# Residue Substitutions in a Minibinder Against a DUF2383 Domain-Containing Protein

The target is a DUF2383 domain-containing protein from *Planctobacterium marinum*.

Target sequence: MNESISNKAEYIFVQRLQEVCKHLSSFYSNAAAHASTYMLRTHMQAFNSVMREAVESLLPFQSNRLKLSEQNNDALCKVESAYKEQQSQLSQLPTTAWVMDSNKRLREFLALLRKLTQAQEDKLLRYVLSDITAQLQLKHDQLLEKLNRQQDRFPASVN

Starting binder sequence: MDLYKLAKRNGKRAKEIFKHRLKRKGLEDDPEAKEFLKTMNIRFDSALKKLKKAEDDGDDEEAIDDALDEIFSLWFAMWDYF

Co-folded model of the target and the binder:
Amino acid sequence: MNESISNKAEYIFVQRLQEVCKHLSSFYSNAAAHASTYMLRTHMQAFNSVMREAVESLLPFQSNRLKLSEQNNDALCKVESAYKEQQSQLSQLPTTAWVMDSNKRLREFLALLRKLTQAQEDKLLRYVLSDITAQLQLKHDQLLEKLNRQQDRFPASVN
Amino acid sequence: MDLYKLAKRNGKRAKEIFKHRLKRKGLEDDPEAKEFLKTMNIRFDSALKKLKKAEDDGDDEEAIDDALDEIFSLWFAMWDYF
């Protein structure tokens, strides 16, 4: 009985989100090292900083026992797995390819963060999550603007 | 963690994102977008004043909740505009 319960994945929301942010931080740190331009390196470093700040801002909530639904955890796992796969490919892909893919993954993560933020009943946690989401969205939008100036190299960034 | 300061910062960030998206889409001079932003500024400032007053008046929990919900709804309204 207890073993079947312990074998069922229990997804503590705050702890799980911190784990995902740590993996994204690792990705953006490595992406900065592989960036072909100063502009891209600076933006990857900014994404890394937002992810590290997110982990830190969630520390006061680590004892929170709020569970993730299976659906939301599956969505987080998909984002996390995509970033892990992409990280292993950074040295093998041209800059255009991995930047375009990471922009797609970040849009997916931002959409999920908005959903998770909207669902929070804890007002303080909801505002911490909205702040994380806003910081990340702003850095994403700034990158898209700079990529639009180079439209011929990054056609997906127009969106 | 200071709730008033966090709510104020969230509102500022949402407005910054909205303005950035207006610029990116070439809509800085669009009359509808300008009116929307004006309305958001008025409602945000009003909701922040209500939050501060509710805290100063002995932490009126219902008034605090109402102000926080309005600020949060403004956050989503600006994000969903596009």
């Amino acid at each position: 009985m207890n073993e079947s319960i312990s074998n069922k994945a229990e997804y503590i929301f705050v702890q799980r989100l911190q784990e995902v942010c740590k993996h994204l931080s690792s990705f953006y740190s490595n992406a900065a090292a592989h960036a072909s331009t100063y502009m891209l390196r600076t933006h990857m470093q900014a994404f890394n900083s937002v992810m590290r700040e997110a982990v830190e801002s969630l520390l006061p909530f680590q004892s929170n026992r709020l569970k993730l639904s299976e659906q939301n955890n599956d969505a987080l796992c998909k984002v996390e797995s995509a970033y892990k796969e992409q990280q292993s490919q950074l040295s093998q892909l041209p800059t255009t390819a991995w930047v375009m893919d990471s922009n797609k993954r970040l849009r997916e993560f931002l959409a999920l963060l908005r959903k998770l933020t909207q669902a929070q009943e804890d007002k303080l946690l909801r505002y911490v999550l909205s702040d994380i989401t806003a910081q990340l969205q702003l850095k994403h939008d700034q990158l898209l603007e700079k990529l639009n100036r180079q439209q011929d190299r990054f056609p997906a960034s127009v969106n | 963690m200071d709730l008033y300061k966090l709510a104020k910062r969230n509102g500022k960030r949402a407005k910054e994102i909205f303005k950035h998206r207006l610029k990116r889409k070439g809509l800085e001079d669009d009359p509808e977008a300008k009116e929307f932003l004006k309305t958001m500024n008025i409602r945000f400032d009003s909701a922040l004043k209500k939050l501060k007053k509710a805290e100063d008046d002995g932490d009126d929990e219902e008034a605090i909740d109402d102000a926080l919900d309005e600020i949060f709804s403004l956050w989503f309204a600006m994000w969903d505009y596009f």

Every structure and every outcome described here is a computed prediction of how the two chains meet, not a laboratory measurement.

1. The first candidate carried one substitution in the starting binder, which served as the reference: R13Y, in helix 1. From what the model says, R13Y likely enhances binding. Binder R13 had formed a salt bridge with target D131 and packed against target A134 and Q135. Y13 gave up the salt bridge but kept the packing on both. An aromatic ring probably suits this largely uncharged patch better than a charged chain does. R13Y was carried forward into the reference.

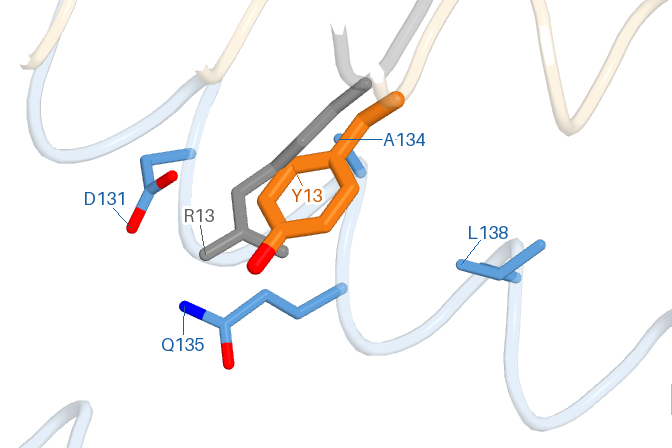
Close-up of R13Y, with the old side chain in gray, the new one in orange and target residues D131, A134, Q135 and L138 in blue. Here and below, any dashes link polar atoms that lie close in one sampled model; a bond that most other predictions lack is treated as absent in the text.

2. The next candidate paired R9K in helix 1 with F72L in helix 3. Together, R9K and F72L likely disfavor complex formation, by this prediction. Binder R9 had a salt bridge with target D131, whereas K9 made only slight contact with D131 and Q135. Binder F72 had packed on target T117, Q118, R126 and Y127; L72 kept only R126 and Y127, along with its backbone hydrogen bond to Y127. The smaller side chain probably covers less of the target, though the pair cannot be separated here. The reference stayed as it was.

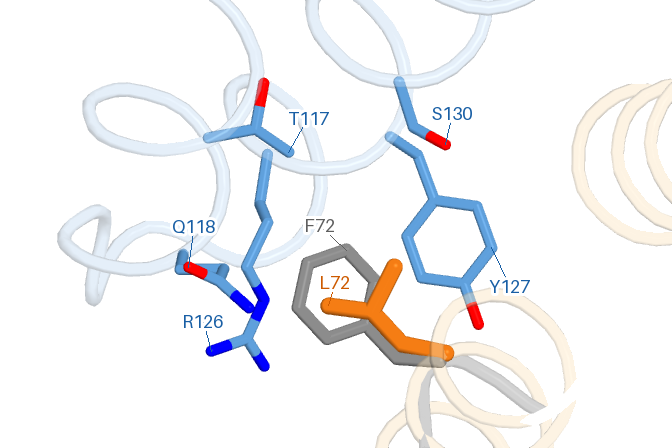
Close-up of F72L beside target residues T117, Q118, R126, Y127 and S130.

3. Two helix 1 positions changed together in this candidate: A7M and E16D. The predicted interaction between the target and the A7M, E16D variant suffers badly. In the reference, binder A7 packed on target Y127, while E16 only grazed target L138. Afterwards the model could not place either side chain reliably against the target. Methionine is much larger than alanine, so crowding near Y127 is a possible cause, but E16D was present too. The reference was retained.

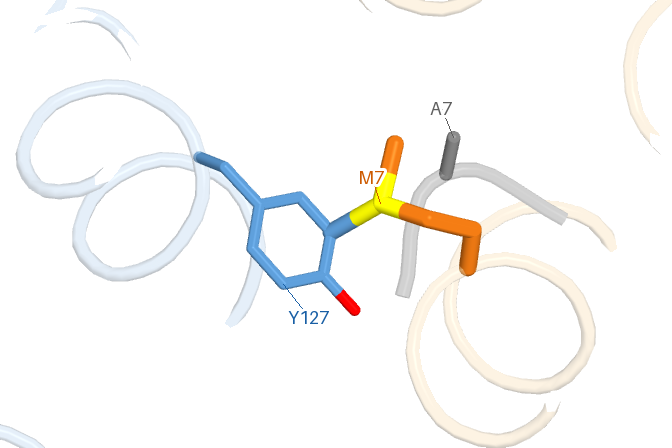
Close-up of A7M beside target residue Y127.

4. This candidate combined I17Y in helix 1 with F76L in helix 3. From what the model says, I17Y with F76L likely diminishes binding. Binder I17 had packed on target A134, Q137 and L138, but Y17 kept only Q137. Binder F76 had packed on target R114, T117 and Q118, and L76 kept only Q118. Both positions lost contacts, which may account for the decline without showing which mattered more. A new salt bridge from binder R9 to target E53 did not make up for it. The reference did not change.

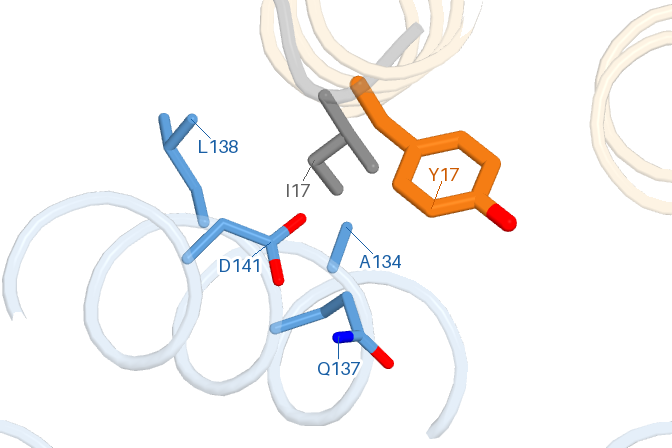
Close-up of I17Y beside target residues A134, Q137, L138 and D141.

5. A single substitution followed in helix 1: L6R. L6R likely disfavors complex formation, and the predicted loss is large. Binder L6 had packed on target Y127, V128 and D131. R6 had no dependable placement at the interface. Since this was the only change, the loss can be assigned to it: a long, charged side chain is probably a poor replacement for a greasy one beside Y127 and V128. L6 was kept in the reference.

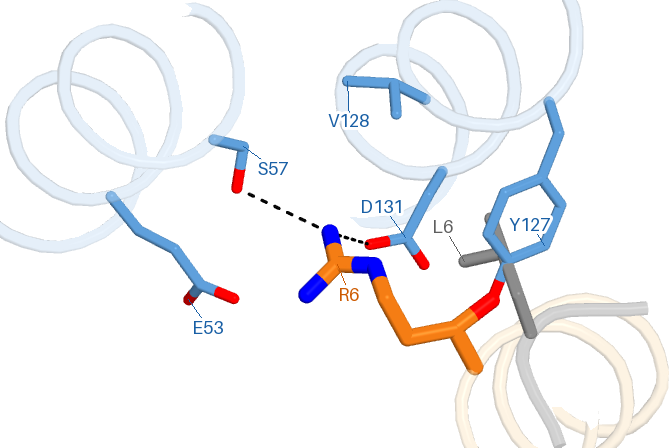
Close-up of L6R beside target residues E53, S57, Y127, V128 and D131.

6. Another single substitution in helix 1 came next: I17V. The predicted interaction between the target and the I17V variant suffers. Binder I17 had touched target A134, Q137 and L138; the slightly smaller V17 kept Q137 and L138 but not A134. Elsewhere, binder L3 lost its packing on target L124, and binder N10 lost a hydrogen bond to the backbone of target D131. The lost contacts are consistent with the decline. I17 remained in the reference.

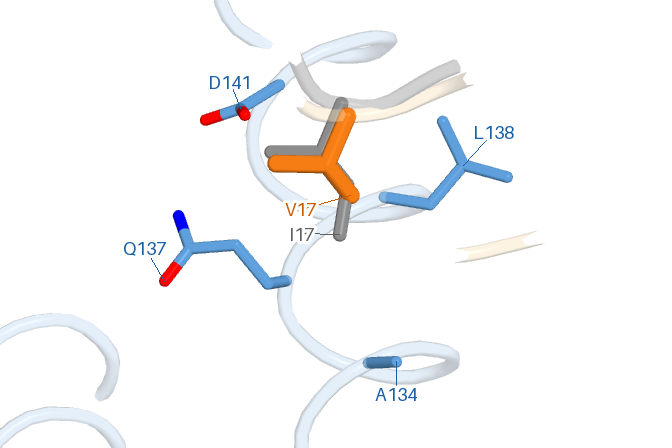
Close-up of I17V beside target residues A134, Q137, L138 and D141.

7. The following candidate joined L3F, near the start of helix 1, to R24N, near its far end. From what the model says, L3F with R24N likely diminishes binding. Binder F3 packed on target K123 as well as L124, where L3 had reached only L124. Binder R24 had packed on target L144, while N24 made only faint contact with D141 and E145. Swapping a positive side chain for a neutral one near these acidic residues may have cost more than the phenylalanine gained. The reference was unchanged.

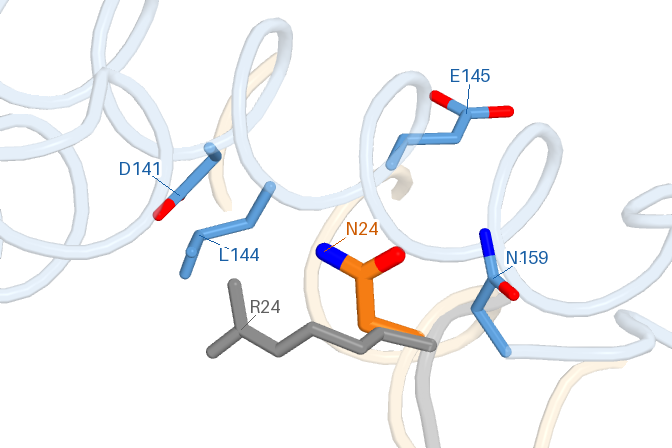
Close-up of R24N beside target residues D141, L144, E145 and N159.

8. Two helix 3 positions were altered here: L68F and F76I. L68F with F76I likely disfavors complex formation, according to the prediction. Binder L68 had packed on target K123 and Y127; F68 kept Y127 and the backbone hydrogen bond to it, but lost K123. Binder I76 held only target Q118, where F76 had also packed on R114 and T117. The smaller, non-aromatic side chain at 76 probably covers less surface, although L68F may share the blame. The reference stood.

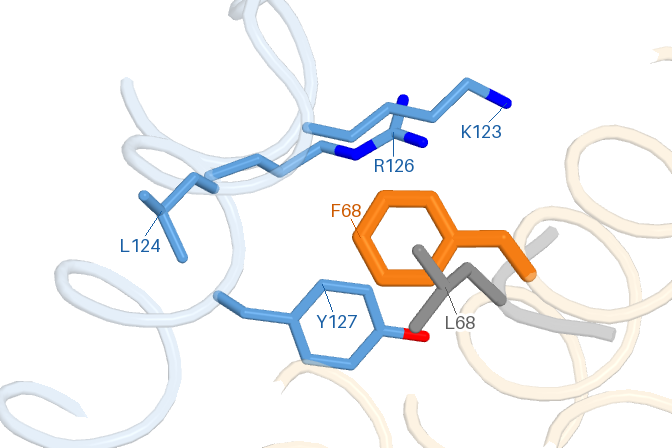
Close-up of L68F beside target residues K123, L124, R126 and Y127.

9. Helix 1 was changed twice in the next candidate: A7Q and I17L. The predicted interaction between the target and the A7Q, I17L variant suffers severely. Binder A7 had packed on target Y127, and binder I17 on A134, Q137 and L138. Neither replacement could be positioned with confidence. Glutamine is both larger and more polar than alanine, which may not suit the space facing Y127, but I17L cannot be excluded as a cause. Neither change was kept.

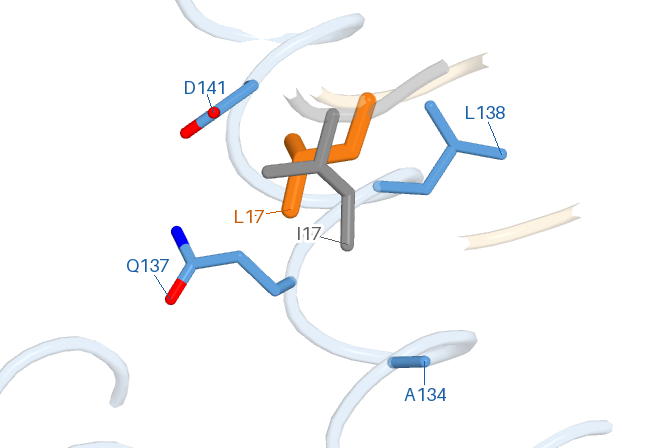
Close-up of I17L beside target residues A134, Q137, L138 and D141.

10. This candidate brought together E16K in helix 1 and L68M in helix 3. From what the model says, E16K with L68M likely has no effect on binding. Binder K16 packed on target L138, which E16 had only brushed. Binder M68 kept everything L68 had: packing on target K123 and Y127, and the backbone hydrogen bond to Y127. Leucine and methionine are similar in size and greasiness, which fits the small change. The reference was left alone.

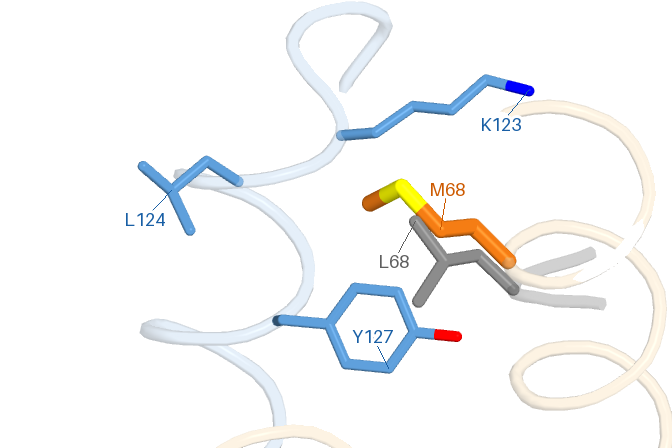
Close-up of L68M beside target residues K123, L124 and Y127.

11. I17V returned in helix 1, now accompanied by L68S in helix 3. I17V with L68S likely favors complex formation, as predicted. Binder V17 again lost target A134. Binder S68 still packed on target K123 and Y127, and its side chain hydrogen-bonded to Y127 in place of the former backbone bond. Because I17V alone had been predicted to weaken the same reference, L68S appears to supply the benefit in this setting, probably through its small polar side chain. Both substitutions entered the reference.

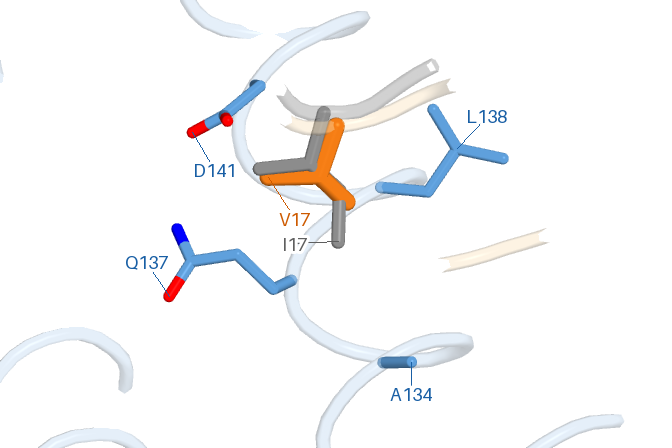
Close-up of I17V, here combined with L68S, beside target residues A134, Q137, L138 and D141.

12. Three substitutions were made at once: M1W in the leading loop, L51F in helix 2 and D69I in helix 3. The predicted interaction between the target and this triple variant suffers greatly. Binder W1 packed on target S57, P60, F61, L124 and V128, more than M1 had, and F51 packed on target Y127. Binder D69, however, had a salt bridge with target K123, and I69 found no steady partner. Losing that charge pairing may have hurt, but the trial does not isolate it. The reference was retained.

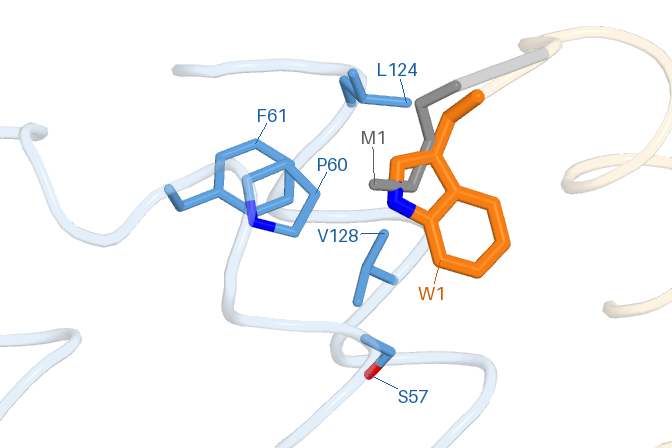
Close-up of M1W beside target residues S57, P60, F61, L124 and V128.

13. The next candidate carried L3K in helix 1 with S68L and F76Q in helix 3. From what the model says, this combination likely diminishes binding by a wide margin. Binder K3 kept target L124 but lost Y127. L68 kept Y127 but lost K123 and the side-chain hydrogen bond. Q76 barely met target Q118, where F76 had packed on T117 and Q118. A polar chain at 76 probably replaces aromatic packing poorly, though all three changes may contribute. None was adopted.

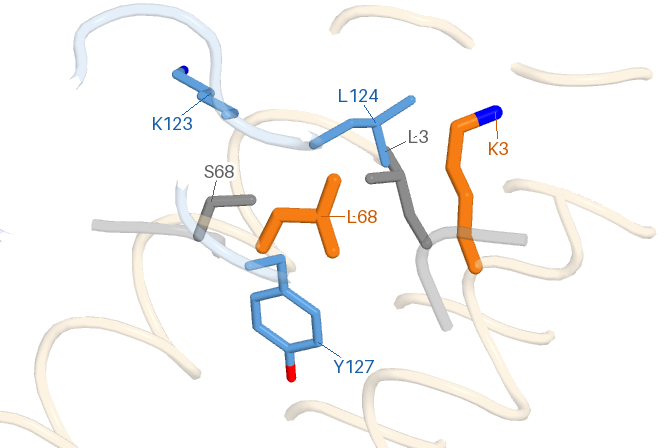
Close-up of S68L and L3K beside target residues K123, L124 and Y127.

14. Another triple candidate combined N10L in helix 1 with S73D and F76W in helix 3. N10L, S73D and F76W together likely favor complex formation, the model predicts. Binder N10 had packed on and hydrogen-bonded to target S130; L10 gave up the bond but packed on Y127 as well as S130. Binder W76 added target R114 to the T117 and Q118 contacts of F76. Position 73 had no steady target contact before or after. Broader packing at 10 and 76 may explain the gain, in unknown shares. All three were carried forward.

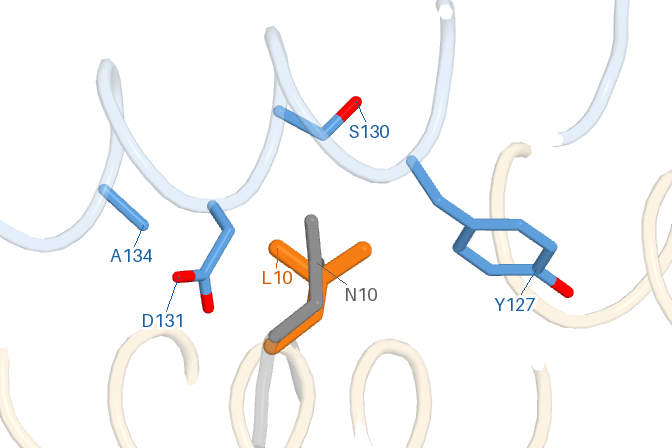
Close-up of N10L beside target residues Y127, S130, D131 and A134.

15. R9K in helix 1 was then tried again, this time with W79S in helix 3. The predicted interaction between the target and the R9K, W79S variant benefits. Binder R9 had salt bridges with target E53 and D131, whereas K9 made only light contact with D131 and Q135. Binder W79 had packed on target T133 and Q137, and S79 touched nothing steadily. These losses do not explain the improvement, nor does one new contact, from binder M1 to target P60. Both substitutions joined the reference.

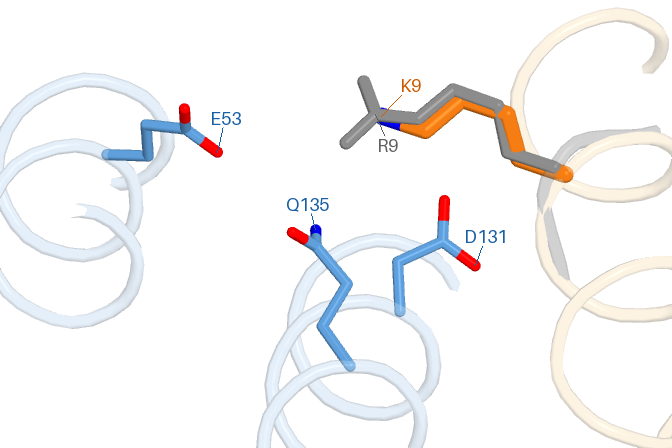
Close-up of R9K beside target residues E53, D131 and Q135.

16. Two more helix 3 positions changed together: F72I and A77G. From what the model says, F72I with A77G likely diminishes binding, and heavily. Binder I72 still packed on target R126 and Y127, as F72 had, and position 77 made no steady contact either way. Binder S68 exchanged its side-chain hydrogen bond to Y127 for a backbone one. The contacts do not account for so large a drop; glycine tends to loosen helices, which may have contributed. The reference stayed in place.

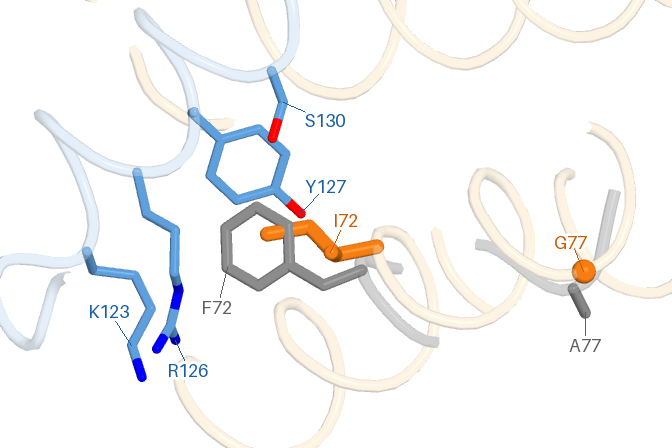
Close-up of F72I and A77G beside target residues K123, R126, Y127 and S130.

17. The last candidate made one change in the leading loop: M1P. M1P likely leaves complex formation unaffected, by this prediction. Binder M1 had packed on target P60, F61 and L124, while P1 kept only L124. The contacts to P60 and F61 therefore seem to add little here. M1 was retained.

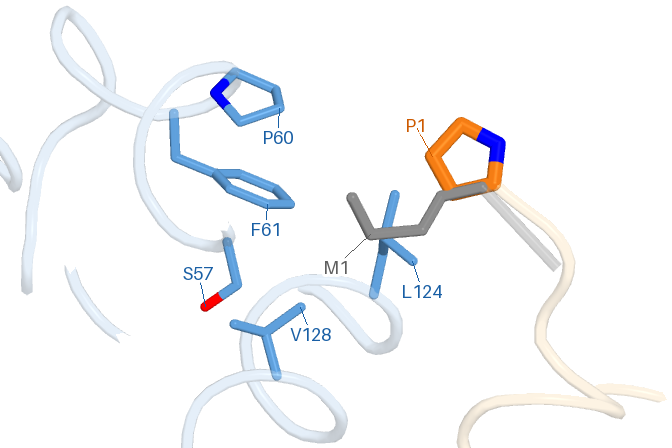
Close-up of M1P beside target residues S57, P60, F61, L124 and V128.

The best design overall is therefore the reference reached with R9K and W79S. It differs from the starting binder by R9K, N10L, R13Y, I17V, L68S, S73D, F76W and W79S, and is predicted to be far better than that start.

Final binder sequence: MDLYKLAKKLGKYAKEVFKHRLKRKGLEDDPEAKEFLKTMNIRFDSALKKLKKAEDDGDDEEAIDDASDEIFDLWWAMSDYF

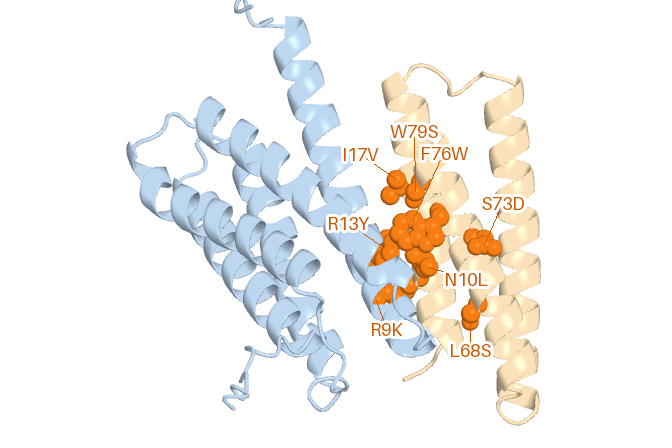
The whole complex, with the target in pale blue, the binder in pale orange and the side chains that differ from the starting binder as orange spheres.

Taken together, the predictions favor a binder that surrounds target Y127 with two helices. From helix 1, binder L3, L6, A7 and L10 pack on it; from helix 3, S68 and F72 do. Position 6 should stay greasy, as the arginine tested there alone was strongly disfavored. Position 7 is best left as alanine, since both larger replacements accompanied large losses, though each had a partner. Position 68 appears to favor a small polar side chain, at least alongside V17.

Farther along helix 1, tyrosine at 13 is favored against target A134 and Q135. Position 17 calls for a compact greasy residue: isoleucine was better than valine when tested alone, yet valine works beside S68. In helix 3, a large aromatic side chain at 76 suits target R114 and Q118, and every smaller or polar replacement there came with a loss, always in company. Phenylalanine at 72 is also the safer choice, with the same caution.

Charge is best placed opposite its counterpart: acidic D65 and D69 near target K123, and basic R21 with target D141. Position 9 need not hold a strong salt bridge, and the first residue tolerates change. The main things to avoid are a charge at position 6, bulk at position 7 and the assumption that more contacts always mean stronger predicted binding.